# Side-chain replacements in a minibinder against a DUF222 protein

A loop tryptophan stands out among the arginines and histidines of the binding site on the target, a DUF222 domain-containing protein from Thermomonosporaceae. A 74-residue minibinder meets this site with two helices. All structures and effects described here come from computational prediction, and none is measured.

Target sequence: MDVSDVAAELVRRRDLDQQARRNAAGGRWSEREREHTGQVDADNTRWLTGLVAEHGWPRADRVGAAAAHAAWLIAQHADAAPAQQRRFLTLMRQAAADGQARPADLAYLEDRCRRNSGRPQLYGTQLATTDDGDLVPAPLEEPERVDDRRAAVGLSPLADYLKAVREHNQ

Starting binder: GEPSPAARADRFELEYEYQNLFEYIFDVLEEAAATESPERRRELEELSRGVQEAFREMLEVLSAVIAEAKREMQ

Backbone model:
Amino acid sequence: MDVSDVAAELVRRRDLDQQARRNAAGGRWSEREREHTGQVDADNTRWLTGLVAEHGWPRADRVGAAAAHAAWLIAQHADAAPAQQRRFLTLMRQAAADGQARPADLAYLEDRCRRNSGRPQLYGTQLATTDDGDLVPAPLEEPERVDDRRAAVGLSPLADYLKAVREHNQ
Amino acid sequence: GEPSPAARADRFELEYEYQNLFEYIFDVLEEAAATESPERRRELEELSRGVQEAFREMLEVLSAVIAEAKREMQ
């Protein structure tokens, strides 16, 4: 598969992911819609696994920024295969060090992998609910330093992120 | 009666999908701010409002699941 075919396939699979989630949200997350979303995620994860085994992580200078972001999205939703998701993180970290993946996208994937492994997150990108239904960051490593870590990857202060999330609840 | 889809949903699954939806909203809004096409911007802003409505509905489902679990622990 050549580079232009890879880029197009990445974008197509991002679109399948997003359409499945729009449909599931509109259907109040019914069992059928959950099963479909899971099938899309599993197929995307399997496909990306094969791609990176053969060609490495899709780099922005090879596939374009949009397709590189699509690869991140597929990896971000690979929660049913957490060991493979961590392998995606390792490869993406190398690409980000070369300027070929967005540092903010990498931060989201780092936090997702940590949450899936029961480890405190670094950037506060992943949210959990309290027993009262409030949205709060899932546990943070060294929470007093979170804004330093966020700034280093181009994310706004955590309080601003939480405010934006809460505004979408209105 | 027959349990609702919300009553059968895993709280962790719903939290993850809630997370996924607001990441999607942010992606849509970022594109809307960057596009130079007024018609494309209007389309994206309309899409964003629809996703935000679905987001609020998902939060209601999640809140109900949490409340039911809390009652069962008491």

Each candidate is built on and compared with the baseline, the best design so far. All replacements are in the binder.

## Tyr16Leu

In helix 1, Tyr16 lies against target Asp79, Arg112, Arg115 and Asn116, hydrogen bonding to the last. After Tyr16Leu, the binder is predicted to gain affinity over the starting design, and this candidate becomes the baseline. Leucine retains the Asp79 and Arg112 contacts, while binder Phe12 now meets target Arg115. The smaller side chain may fit this spot more easily.

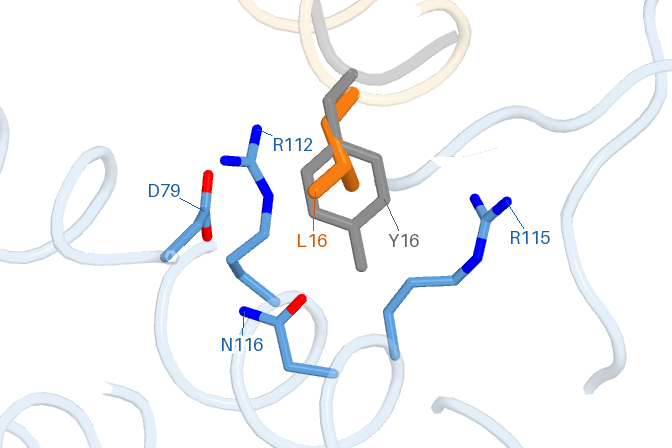
Tyr16Leu, with the old side chain in gray, the new one in orange, and target Asp79, Arg112, Arg115 and Asn116 in blue. Dashes in these pictures mark polar contacts in a single prediction; the text goes by what most predictions agree on, which may be fewer bonds.

## Phe22Ile and Gly50Glu

Phe22 in helix 1 touches target Tyr161, Val165 and His168, while Gly50 in helix 2 has no stable contact. For this pair, the predicted outcome is a gain of affinity, and both replacements carry forward. Ile22 stays against Tyr161 and Val165, and Glu50 forms a salt bridge with target Arg22. Better packing, the charge pair or both could be responsible.

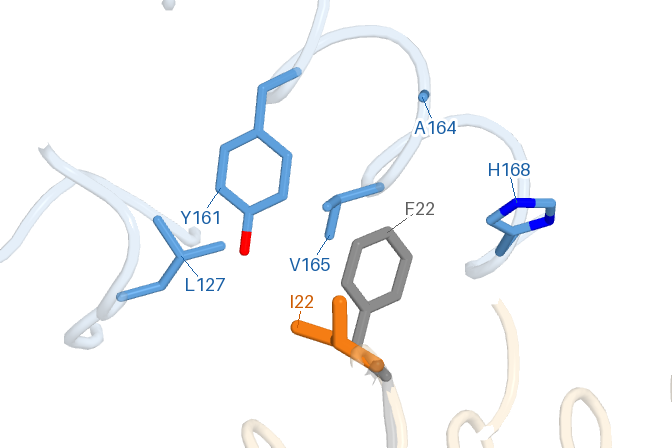
Phe22Ile beside target Tyr161, Val165 and His168.

## Ser63Arg

Ser63 in helix 2 makes no lasting contact with the target. With Ser63Arg, the modelled complex seems about as tightly bound, so the baseline stands. Arginine hydrogen bonds to the backbone of target Gly133, a loop contact that apparently adds little.

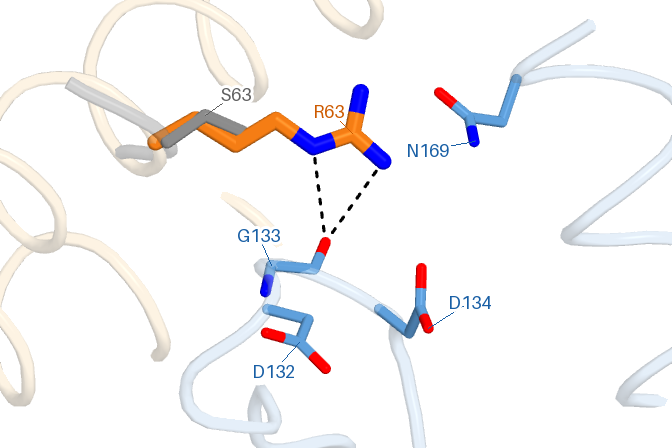
Ser63Arg near target Asp132, Gly133 and Asp134.

## Glu15His

Glu15 in helix 1 forms a salt bridge with target Arg115, touches Ala128 and hydrogen bonds to Thr129. Here Glu15His lowers predicted binding and is set aside. Histidine preserves the Ala128 and Thr129 contacts but loses the salt bridge, suggesting that the negative charge matters.

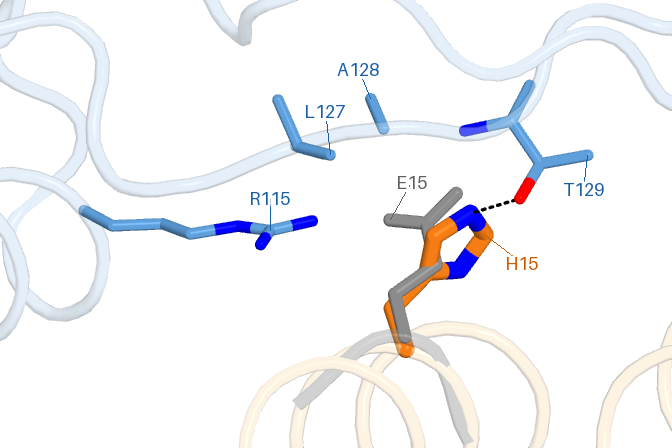
Glu15His with target Arg115, Ala128 and Thr129.

## Asp27Trp

Asp27 in helix 1 rests against target His69 and hydrogen bonds to it. After Asp27Trp, the computed affinity is lower, and aspartate stays. Tryptophan still bonds to His69 and also reaches target Arg14, but binder Glu17 and Leu21 lose their packing against target Arg21. A small acid may suit these basic surroundings better than a bulky ring.

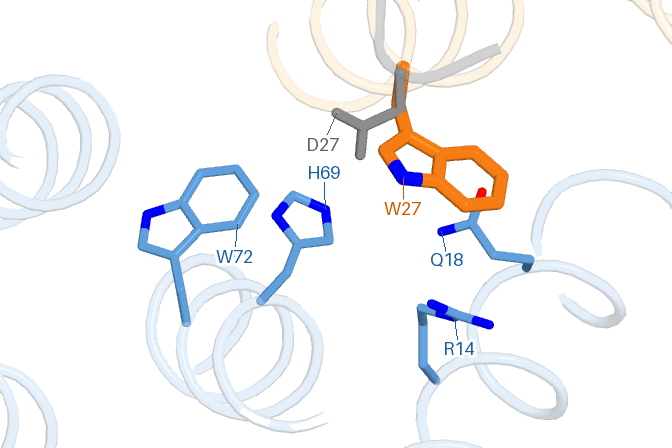
Asp27Trp among target Arg14, Gln18, His69 and Trp72.

## Leu59Val

Leu59 in helix 2 contacts target Leu135 and Asn169. What Leu59Val does is leave predicted binding much as it was, and the baseline keeps leucine. The shorter valine reaches only Asn169, so this position's contact with Leu135 seems dispensable.

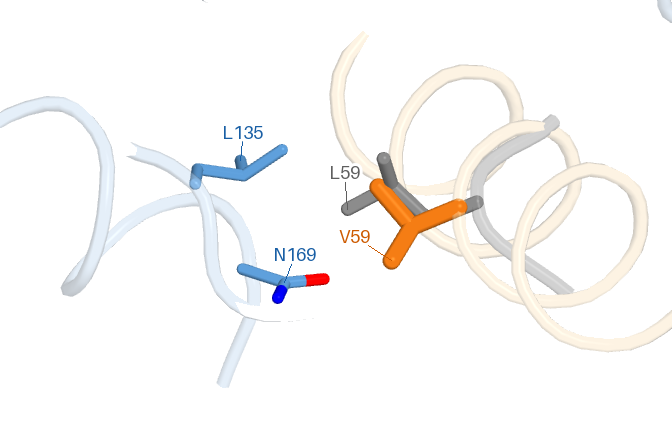
Leu59Val beside target Leu135 and Asn169.

## Leu16Phe and Glu17Asp

In helix 1, Leu16 touches target Asp79 and Arg112, while Glu17 lies against target Trp29 and forms a salt bridge with Arg21. After both replacements, the binder is expected to show a large loss in affinity relative to the baseline, and neither is kept.

Phe16 trades Arg112 for target Arg115 and Asn116, and binder Phe12 loses its Arg115 contact. Asp17 keeps Trp29 but no longer reaches Arg21. The return of an aromatic ring and the broken salt bridge are both plausible causes, which this candidate cannot separate.

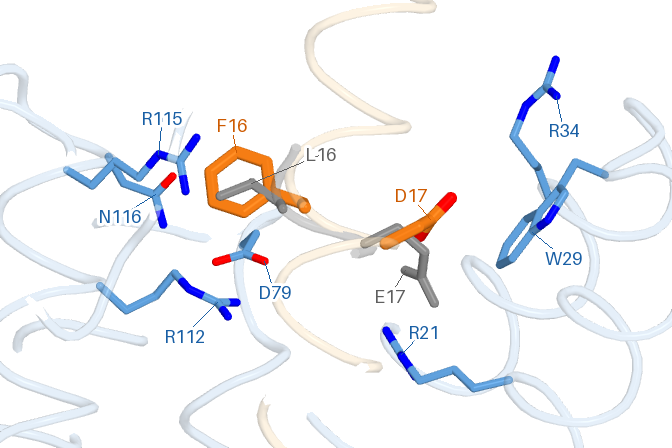
Leu16Phe and Glu17Asp with target Arg21, Trp29, Asp79, Arg112, Arg115 and Asn116.

## Asn20Gly and Glu57Met

Asn20 in helix 1 hydrogen bonds to target His77 and Arg112, whereas Glu57 in helix 2 only grazes target Ala25 and Trp29. With these replacements, the modelled complex seems more loosely bound, and both are dropped. Gly20 makes only faint contact, and Met57 leans on target Arg28. Lost hydrogen bonds and glycine's poor helix propensity may explain the decline, although methionine could contribute.

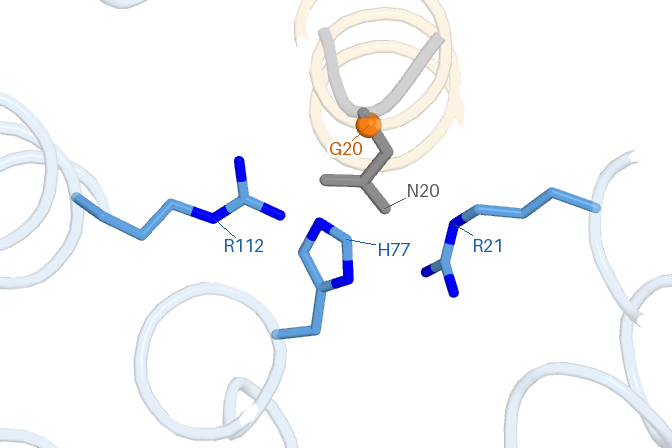
Asn20Gly near target Arg21, His77 and Arg112.

## Tyr18Val

Tyr18 in helix 1 hydrogen bonds to the target backbone from Leu127 to Thr129 and lies against Leu127, Thr129 and Leu135. Here Tyr18Val raises predicted binding and joins the baseline. Valine merely brushes Leu135, so its own contacts do not explain the gain. Binder Glu13 and Leu14 now touch target Trp29, which may mean that the helix settles differently without the ring.

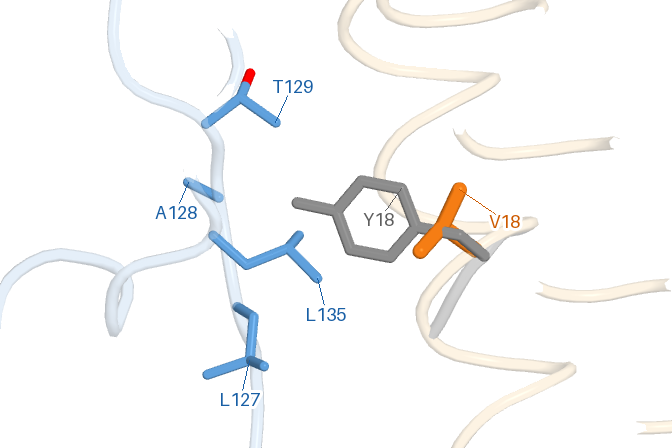
Tyr18Val beside target Leu127, Ala128, Thr129 and Leu135.

## Asn20Asp

Binder Asn20 still hydrogen bonds to target His77 and Arg112. After Asn20Asp, the predicted affinity is about the same, and asparagine remains. Aspartate keeps the His77 bond and forms salt bridges with target Arg21 and Arg112. Repulsion from the nearby target Asp79 may cancel that benefit.

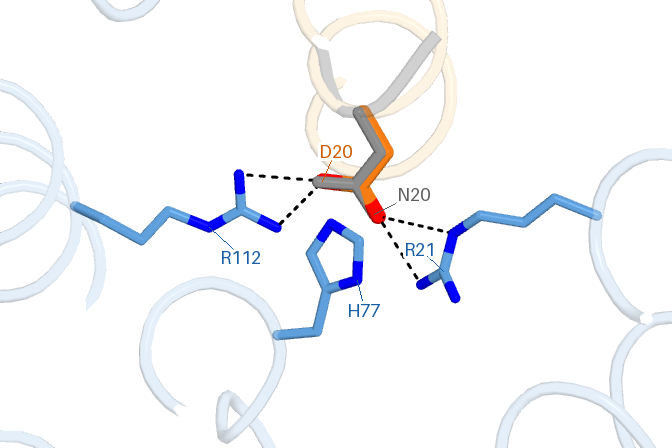
Asn20Asp with target Arg21, His77 and Arg112.

## Glu30Arg

Glu30 in helix 1 forms a salt bridge with target Arg102. For Glu30Arg, the predicted outcome is essentially no change in affinity, and the baseline holds. Arginine sits against Arg102 despite their like charges, implying that the original pair contributes little.

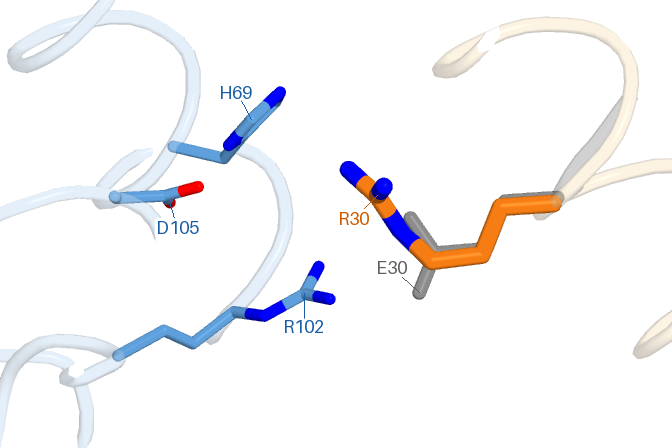
Glu30Arg near target His69, Arg102 and Asp105.

## Glu23Asp and Met58Ile

Glu23 in helix 1 hydrogen bonds to target Gln76 and Gln126 and touches Tyr108. Met58 in helix 2 contacts target Ala24, Ala25 and Trp29. With both replaced, the modelled complex seems about as tightly bound, and neither change is adopted. Asp23 retains only Tyr108, and Ile58 only Trp29. New packing elsewhere, including binder Leu21 on Trp29, may compensate.

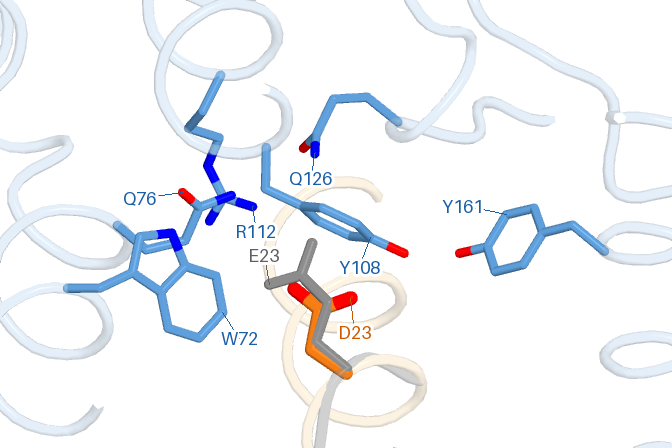
Glu23Asp among target Gln76, Tyr108 and Gln126.

## Phe26Ala and Val61Lys

Phe26 in helix 1 rests on target Tyr161, Ala164 and His168, and Val61 in helix 2 on target Arg28. Here the pair keeps predicted binding roughly steady, leaving the baseline in place. Ala26 has no consistent contact, while Lys61 meets target Trp29. Either the ring matters little or lysine offsets its loss.

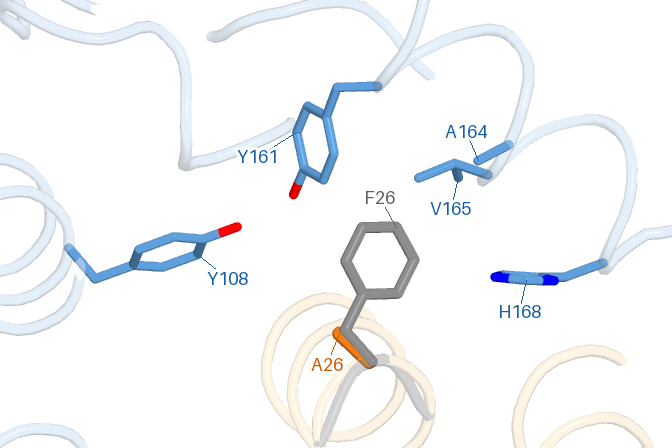
Phe26Ala facing target Tyr161, Ala164 and His168.

## Gln52Ser

Gln52 in helix 2 lies against target His168. After Gln52Ser, the computed affinity is about the same, and glutamine stays. Serine hydrogen bonds to His168, perhaps an even exchange for the lost packing.

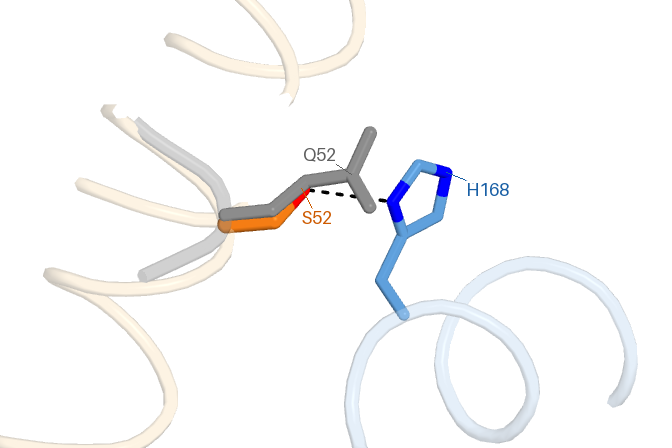
Gln52Ser beside target His168.

## Asn20Tyr

In the baseline, Asn20 hydrogen bonds to target His77 and Arg112. What Asn20Tyr does is reduce predicted binding, and it is not carried forward. Tyrosine lies against target Arg21 and His77 without those bonds. Together with the glycine and aspartate candidates, this suggests a need for a compact polar group.

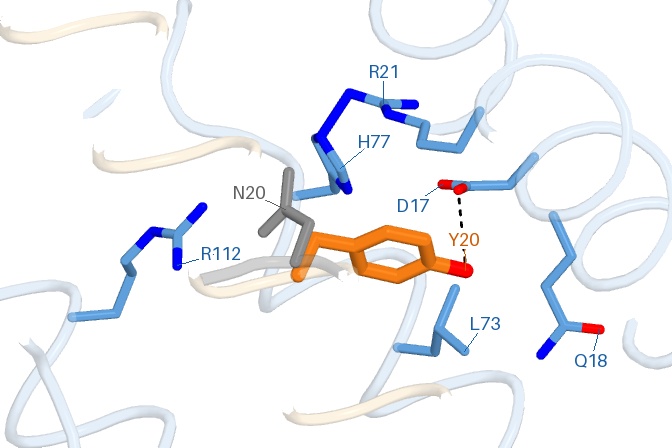
Asn20Tyr with target Arg21, His77 and Arg112.

## The final design

The best design is the Tyr18Val candidate, which also carries Tyr16Leu, Phe22Ile and Gly50Glu. It is predicted to bind far better than the starting design, and its interface is modelled with confidence.

Final binder: GEPSPAARADRFELELEVQNLIEYIFDVLEEAAATESPERRRELEELSREVQEAFREMLEVLSAVIAEAKREMQ

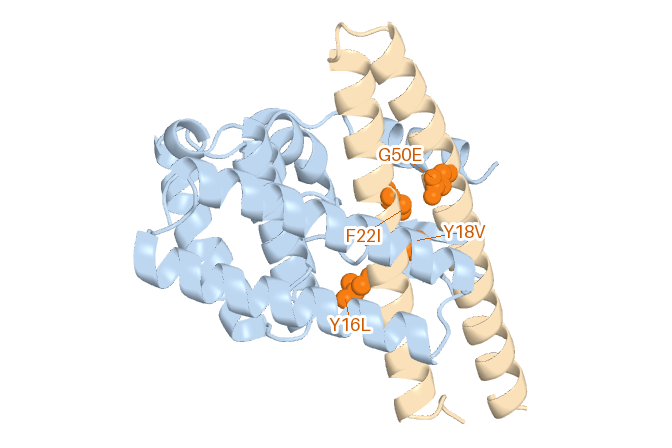
The final complex, with the target in pale blue, the binder in pale orange and the replaced side chains as orange spheres.

## What this target wants from a binder

The predictions favor an interface carried by helix 1, with acidic and polar groups facing the target's arginines and histidines. Binder position 15 prefers glutamate beside target Arg115, position 20 asparagine or aspartate beside His77 and Arg112, and position 27 aspartate beside His69. Leucine at binder position 16 and valine at 18 are favored over tyrosine. Binder Ile22, Glu17 (facing target Arg21) and Glu50 (facing target Arg22) have support only from paired replacements.

Binder positions 23, 26, 30, 52, 58, 59, 61 and 63 tolerate the changes tried, some only tested in pairs. The predictions argue against removing the charge at position 15 and against bulky aromatics at 16, 18, 20 and 27, even where a ring offers additional contacts.